# Editing a minibinder against desulfoferrodoxin

The target is desulfoferrodoxin from the Terrabacteria group, possibly a single domain of it: MQRSTYLMNIFYCKHCKRIVYTYYGGGTLTCCGEEMTLLQPKSMDVGNEKHLPVVERIAPDQIKVTVGSVLHPMTPEHYIQWLFVAQDHSYQIKTFEPGDHPAKTFFVEPGNEVKVYEFCNLHGLWLTTLN

The starting minibinder has 76 residues: MTKLEKLKELLEKKVGFSYEVEAEDESFKIEVLESGVNVILKYEVNGRPNLIGLPIDKSEYPEQYKALKKFAEELK

In silico complex, binder last:
């Protein structure tokens, strides 16, 4: 028997940049008068090392997330729009503007798995898990 | 109106978010943090639990944050 793997379904509104997450699909999610888009996360960074979040625990309850092992561009045309950090049923999002350094810190619950997502406006959603 | 119906109305009017699911046993939880509000809608589909998580970042959506924080305080 196989235990089901929780990969959060992350939905995105292109109008206001809002995200919504679910355990499973099903139903209709609407934001700004339009059905939200399901994002497909990538978790292998072959030749794209600048996209996978690099997660560093800087205190028992605090992580620093940098995108990526080679710093990602942050131009108006090509930048990391946000980081999304999830634990169990809770989450945090922090946003970037073009020109920002692509790193943020987050408070997290110690000892629990942390899922870290990043969204590049050109290359989509990327995922790293810290155990 | 039930508390859930009030929340749905608030989400539509202040946030612009609505949802339609075939659901049983709907409930919700609102987590208020200094950085934002996490609205969690819980329900079942054919006995299988699911949720919809809706983050309201304070810095991005200060008016939505204020409205949902007030709603959460009124539940207590």
């Amino acid at each position: 028997m196989q235990r089901s793997t929780y990969l959060m379904n992350i939905f995105y509104c292109k109008h206001c940049k809002r995200i919504v997450y679910t355990y499973y699909g099903g139903g209709t999610l609407t934001c700004c008068g339009e059905e939200m888009t399901l994002l497909q996360p990538k978790s292998m960074d072959v030749g794209n090392e600048k996209h996978l979040p690099v997660v560093e625990r800087i205190a028992p309850d605090q992580i620093k997330v940098t995108v990526g092992s080679v710093l990602h561009p942050m131009t108006p045309e090509h930048y990391i729009q946000w980081l999304f950090v999830a634990q169990d049923h809770s989450y945090q999002i922090k946003t970037f503007e073009p020109g920002d350094h692509p790193a943020k810190t987050f408070f997290v619950e110690p000892g629990n798995e942390v899922k870290v997502y990043e969204f590049c406006n050109l290359h989509g959603l990327w995922l790293t898990t810290l155990n | 109106m039930t508390k859930l119906e009030k929340l749905k109305e608030l989400l539509e009017k202040k946030v612009g978010f609505s949802y339609e699911v075939e659901a049983e046993d709907e409930s919700f939880k609102i987590e208020v943090l200094e950085s934002g509000v996490n609205v969690i809608l819980k329900y079942e589909v054919n006995g299988r639990p699911n949720l919809i998580g809706l983050p309201i970042d304070k810095s991005e959506y200060p008016e939505q944050y204020k409205a949902l924080k007030k709603f959460a305080e009124e539940l207590k």

The binder pairs its backbone with the target's strands: strand 1 with target T28 and T30, and strand 4 with target Y21. Its side chains rest against target R18, Y21, Y24 and a hydrophobic patch of V20, L29 and M36. All structures and binding outcomes here are computed predictions, not measurements.

Each round edits the baseline, meaning the best binder so far.

## Round 1: F17->S and L54->F

F17 sits on target V20, L29 and M36, and L54 on target R18. The pair is worth a look, because it is predicted to impair binding severely.

The pose shifts, with S17 only grazing target T30 and F54 meeting target V20. Losing the ring that covers the hydrophobic patch is a likely cause, though neither edit is tested alone.

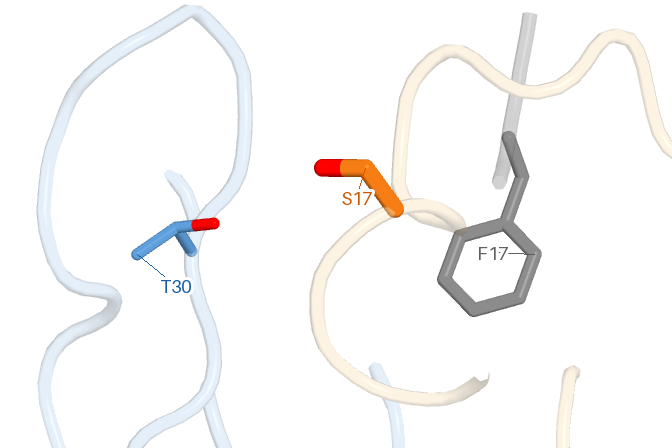
F17->S near target T30, with the old binder overlaid on the new pose (old side chain gray, new orange, target blue). Here and below, any dashes link polar atoms that lie close in one sampled model; the text counts only contacts that most of the models share.

## Round 2: N38->S and R48->L

N38, which has no steady target contact, becomes serine, and R48, which lies against target Y24, becomes leucine. The predicted outcome is essentially no change.

Neither new residue holds a contact, suggesting that R48's packing is dispensable.

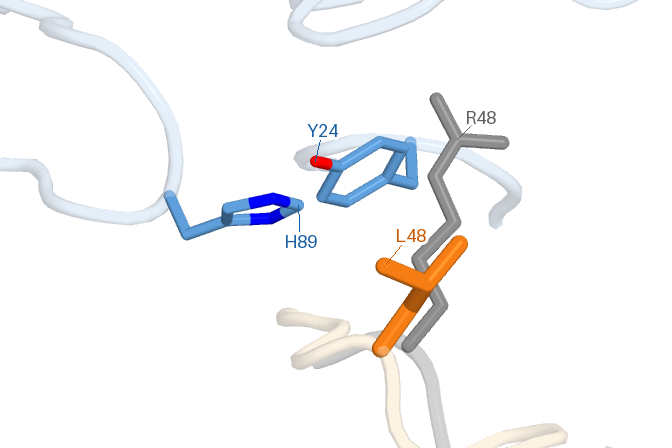
R48->L with target Y24 and H89, the old binder overlaid on the new pose.

## Round 3: G16->I and N38->D

Loop residue G16 shares a backbone hydrogen bond with target C32, while N38 has no steady partner. Following these edits, the binder is predicted to bind far more weakly.

No reliable pose emerges. A branched side chain may strain the loop, or the new charge may be unwelcome.

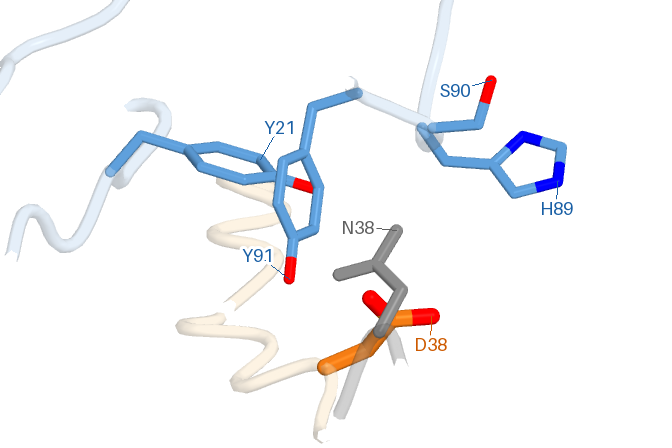
N38->D overlaid on the earlier pose, with target Y21, H89, S90 and Y91.

## Round 4: F17->Y and N38->Y

F17 covers the target's hydrophobic patch, and N38 is unengaged. These tyrosines deserve attention, because they sharply impair predicted binding.

The placement is too uncertain to read contacts from. One plausible cost is burying the Y17 hydroxyl among nonpolar side chains.

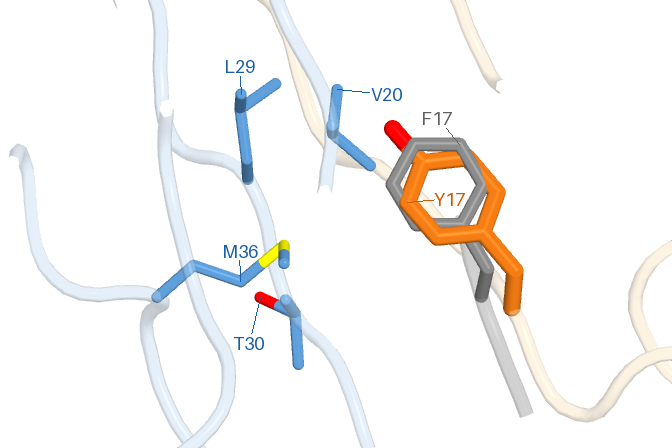
F17->Y with target V20, L29, T30 and M36.

## Round 5: N38->Y and G53->V

The same edit at N38 now comes with valine at G53, whose backbone pairs with target Y21. The computed outcome is little change.

Y38 reaches target W82 and T95, while V53 keeps the pairing and leans on target Y21. Since Y38 is tolerated here, F17->Y becomes the likelier culprit in round 4.

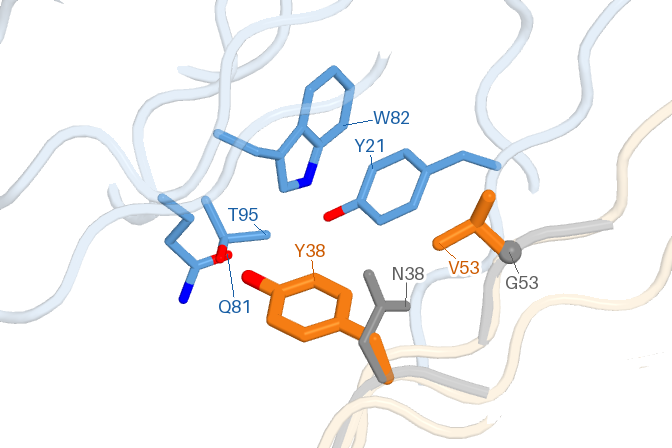
G53->V and N38->Y with target Y21, Q81, W82 and T95, the old binder overlaid on the new pose.

## Round 6: E24->D and D57->M

Neither E24 in strand 2 nor D57 in strand 4 touches the target consistently. After both edits, the binder is expected to bind about as strongly as before.

M57 rests on target T95, and binder S35 and E60 gain hydrogen bonds, while N50 loses its bond to target Y23. Added contacts evidently need not improve a design.

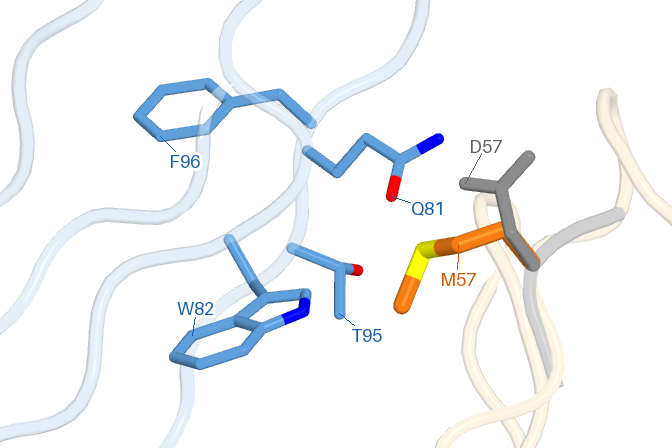
D57->M with target Q81, W82, T95 and F96, the old binder overlaid on the new pose.

## Round 7: G16->A and R48->G

G16 bonds to the backbone of target C32, and R48 lies on target Y24. This pair is informative, because it hardly moves predicted binding.

A16 keeps the bond and adds packing against target C32, so a methyl group seems to fit. G48 loses contact, again with no apparent cost.

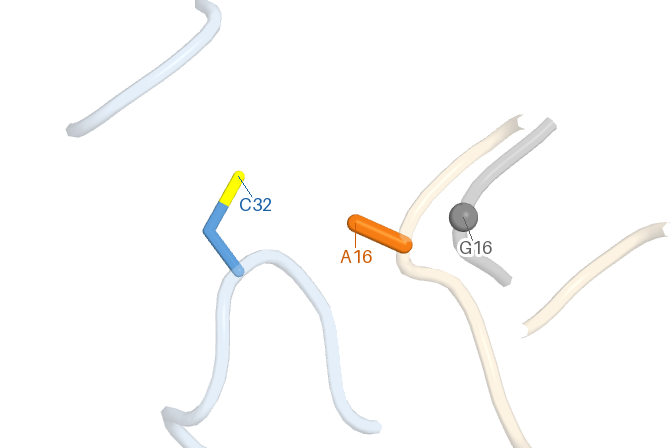
G16->A with target C32.

## Round 8: E20->R and L51->E

The edits fall on E20, backbone-paired with target T28, and L51, which rests on target Y21. The modelled result is no real change in binding.

R20 retains the pairing, as expected for a bond that uses no side chain. E51 hydrogen-bonds to target Y21 and lies against Y23, perhaps an even trade for leucine's packing.

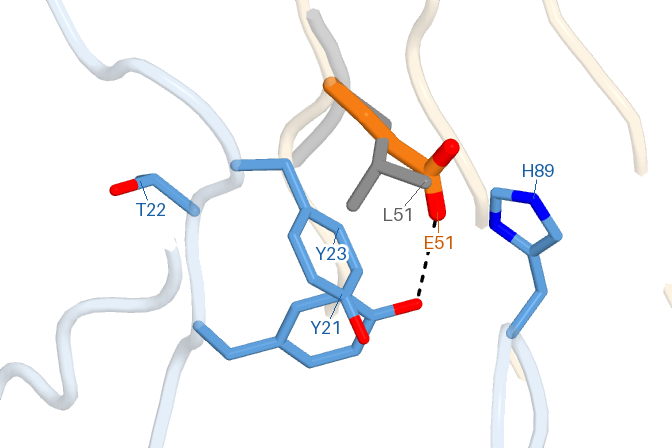
L51->E with target Y21, T22, Y23 and H89.

## Round 9: V21->A and L51->R

Binder V21 skims target G26 and G27, and L51 contacts target Y21. Following the edits, predicted binding is about as strong as before.

A21 remains peripheral. R51 pairs with the backbone of target Y23 and lies along target Y23 and H89. Position 51 apparently accepts either charge.

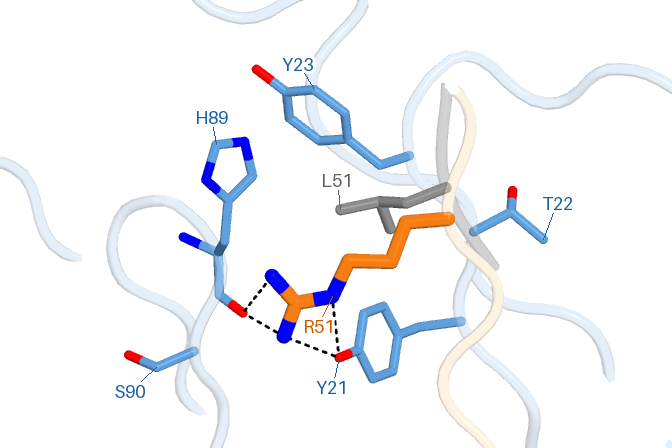
L51->R with target Y21, T22, Y23, H89 and S90.

## Round 10: S35->D and P49->M

Loop residue S35 has no steady contact, and the backbone of P49 hydrogen-bonds to target Y24. The pair is worth a look, because it improves predicted binding. Both edits enter the baseline.

Their own contacts don't explain the gain: D35 stays unengaged and M49 only brushes target Y24. Elsewhere, binder Y43 gains a bond to the backbone of target G25. Removing proline may let strand 4 settle better, but the two edits cannot be separated.

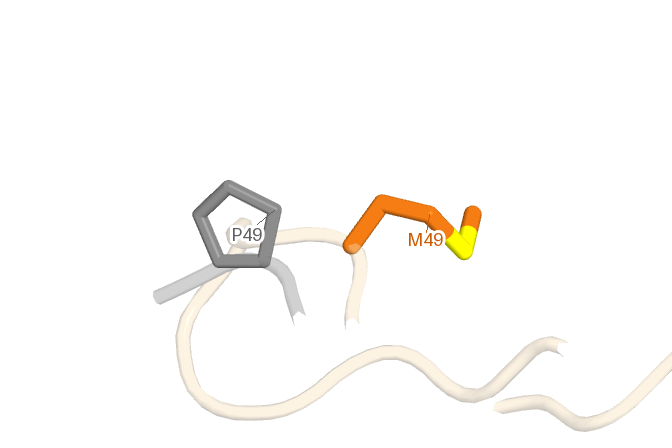
P49->M, with no target residue close enough to draw.

## Round 11: E20->D and P55->F

In the new baseline, E20 pairs with target T28 and P55 nestles against target I19 and Y91. With both replaced, the predicted outcome is a decline.

D20 keeps its backbone bond. F55 lies on target I93 and T95 instead, and binder N38 and Y43 lose their bonds to target Y91 and G25, respectively. The ring may be too large for proline's spot.

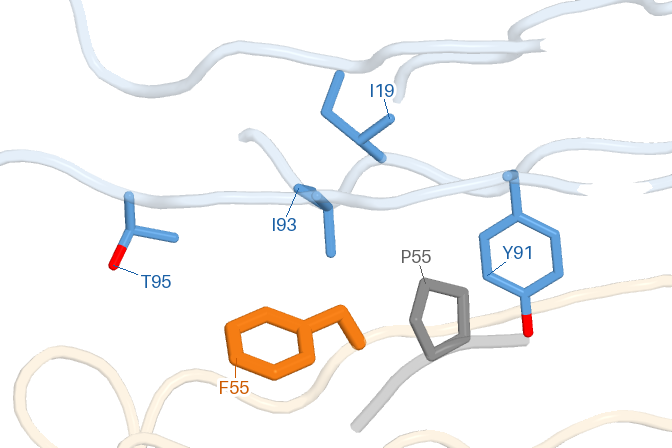
P55->F with target I19, Y91, I93 and T95.

## Round 12: Y61->N and Q64->E

Y61 bonds to the backbone of target C16 and leans on target R18, which also hydrogen-bonds to Q64 in binder helix 2. After the edits, computed binding is about as strong as before.

Both new residues merely graze target R18, while the backbone of binder V15 picks up a bond to it. These edge contacts look replaceable.

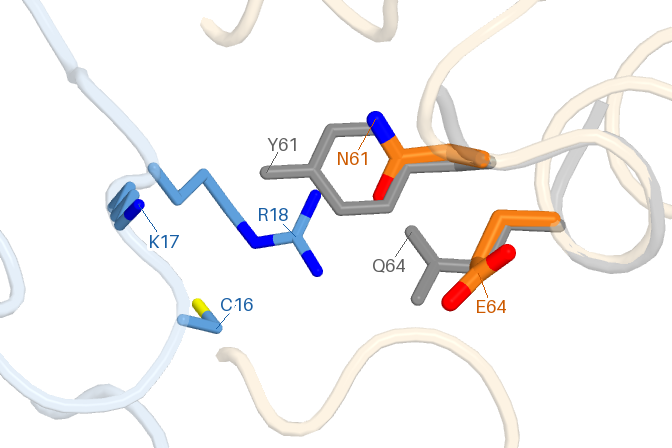
Y61->N and Q64->E with target C16, K17 and R18.

## Round 13: M49->E and Y61->W

M49 brushes target Y24, and Y61 contacts target C16 and R18. These edits merit a look, because they leave predicted binding roughly level.

W61 keeps the packing but not the hydrogen bond. E49 is as loosely engaged as M49, suggesting that methionine itself is not essential.

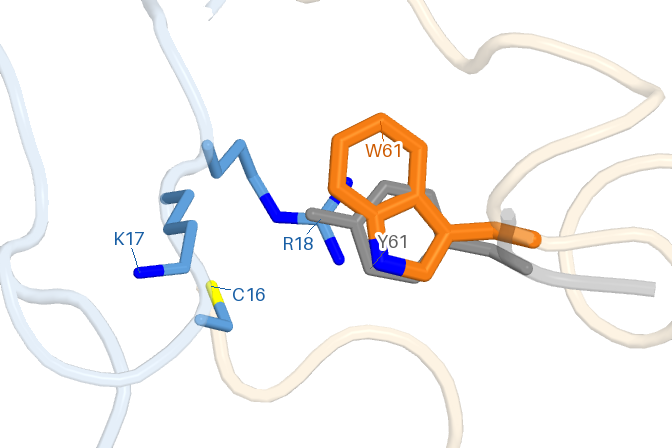
Y61->W with target C16, K17 and R18.

## Round 14: L51->F and I52->Y

Aromatic residues replace L51, now paired with and resting on target Y23, and I52, which touches target L29. The predicted outcome is weaker binding.

Y52 spreads over target V20, T22 and L29 and bonds to the backbone of target G26. F51 contacts target Y21, T22 and Y23 but loses the backbone pairing with Y23. The added bulk may disturb strand alignment.

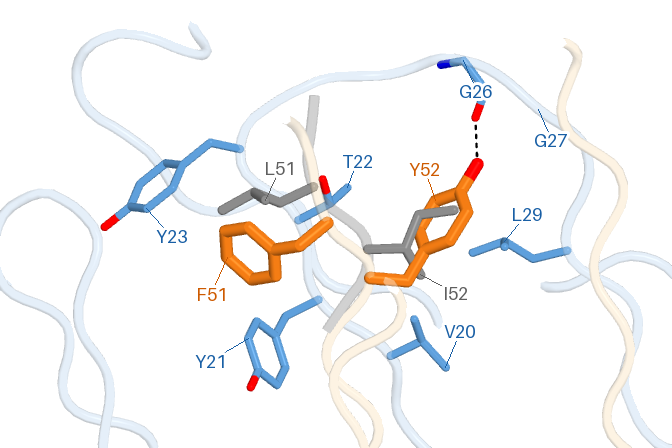
I52->Y and L51->F with target V20, Y21, T22, Y23, G26, G27 and L29.

## Round 15: N50->Q and G53->M

N50 lightly touches target Y23, Y24 and G25, and G53 pairs with target Y21. Following these edits, the binder is expected to bind more weakly.

Q50 engages target Y24 and G25, while M53 keeps its pairing and presses on target Y21 and Y91. These contacts offer no clear explanation.

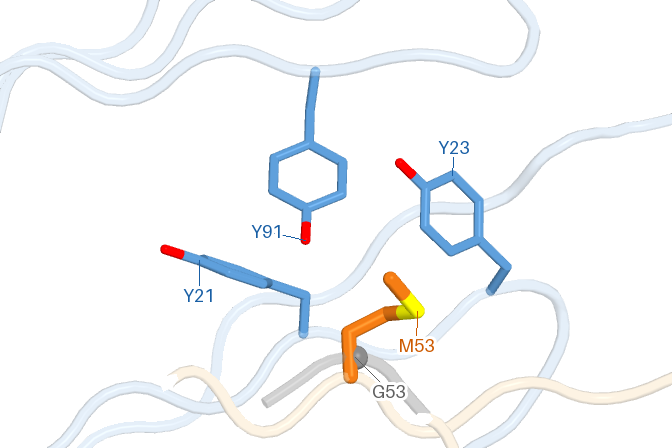
G53->M with target Y21, Y23 and Y91.

## Round 16: R48->K and G53->S

R48 rests on target Y24, and G53 contributes its backbone bond to target Y21. The pair is notable, because it greatly impairs predicted binding.

K48 keeps its packing. S53 stays paired and hydrogen-bonds to target Y91, which loses its packing with binder N38 and P55. Given the earlier tolerance at 48, serine is the likelier cause, perhaps by disturbing that tyrosine. Size alone is a poor explanation, since valine is tolerated in round 5, albeit in another background.

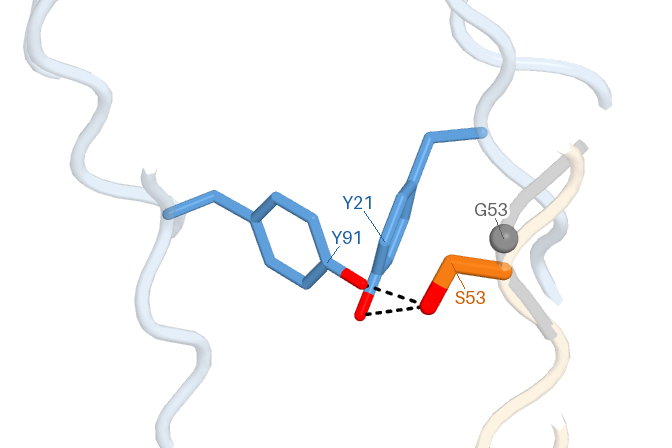
G53->S with target Y21 and Y91.

## Round 17: M49->W and P55->W

Tryptophans replace M49, at the fringe of target Y24, and P55, on target I19 and Y91. The computed outcome is a decline in binding.

W49 remains marginal. W55 trades proline's contacts for target T95, and binder N38 stops packing against target Y91. As in round 11, a large ring at 55 seems to fit poorly.

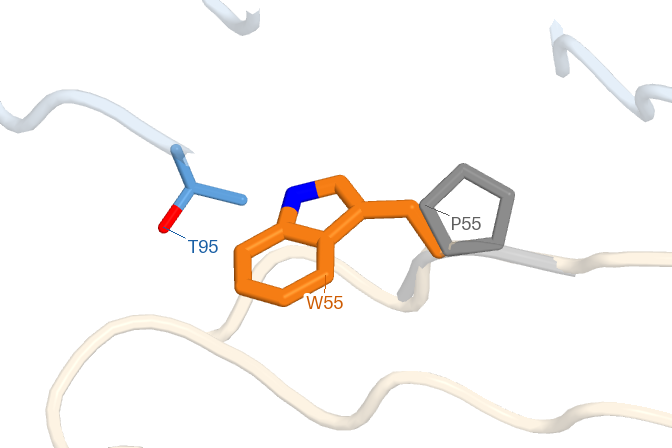
P55->W with target T95, the old binder overlaid on the new pose.

## Round 18: S27->N and D57->K

Neither S27 in strand 2 nor D57 has a steady target partner. Following the edits, the binder is predicted to bind more strongly, and both are kept.

N27 stays unengaged. K57 lies along target Y79 and W82, hydrogen-bonds to target T95 and the F96 backbone, and forms a salt bridge with target E97. Lysine suits this surface, offering a hydrocarbon stem to the rings and a positive tip to the acid. It probably drives the gain, although it is not tested alone.

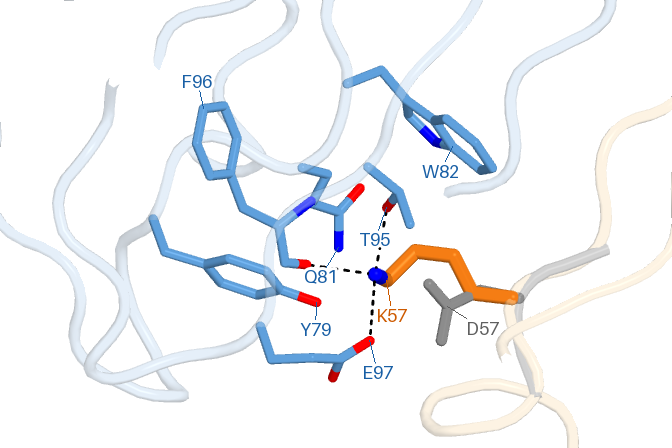
D57->K with target Y79, Q81, W82, T95, F96 and E97, the old binder overlaid on the new pose.

## What the predictions favor

The best design carries S27->N, S35->D, P49->M and D57->K. It has a confidently modelled interface and is predicted to bind far better than the start.

Its sequence is: MTKLEKLKELLEKKVGFSYEVEAEDENFKIEVLEDGVNVILKYEVNGRMNLIGLPIKKSEYPEQYKALKKFAEELK

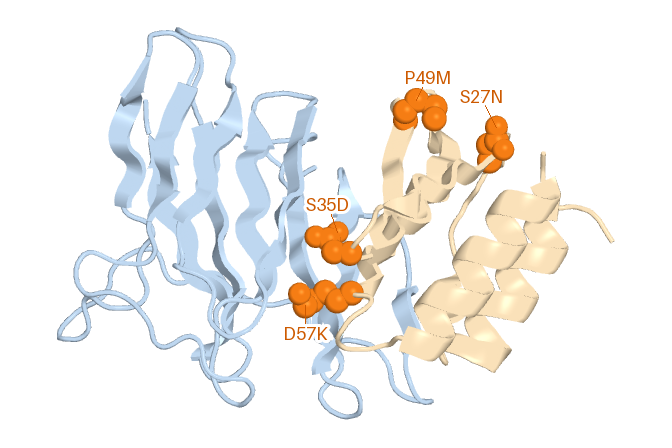
The final complex, with the target pale blue, the binder pale orange and side chains that differ from the start as orange spheres.

The predictions favor a binder built on backbone pairing: positions 16, 18 and 20 with target C32, T30 and T28, and positions 51 and 53 with target Y23 and Y21. On the target's hydrophobic patch, they favor nonpolar F17 and I52. They also favor glycine or alanine at 16, glycine as the safest choice at 53, compact proline at 55, and a long, positive side chain at 57 to reach target E97. Replacing proline at 49 is favored in combination with D35, while 20, 48, 51, 61 and 64 tolerate some variation.

With the caveat that every edit is tested in a pair, the predictions argue against serine or tyrosine at 17, isoleucine at 16, serine or methionine at 53, large aromatics at 55, and aromatics at 51 and 52 together.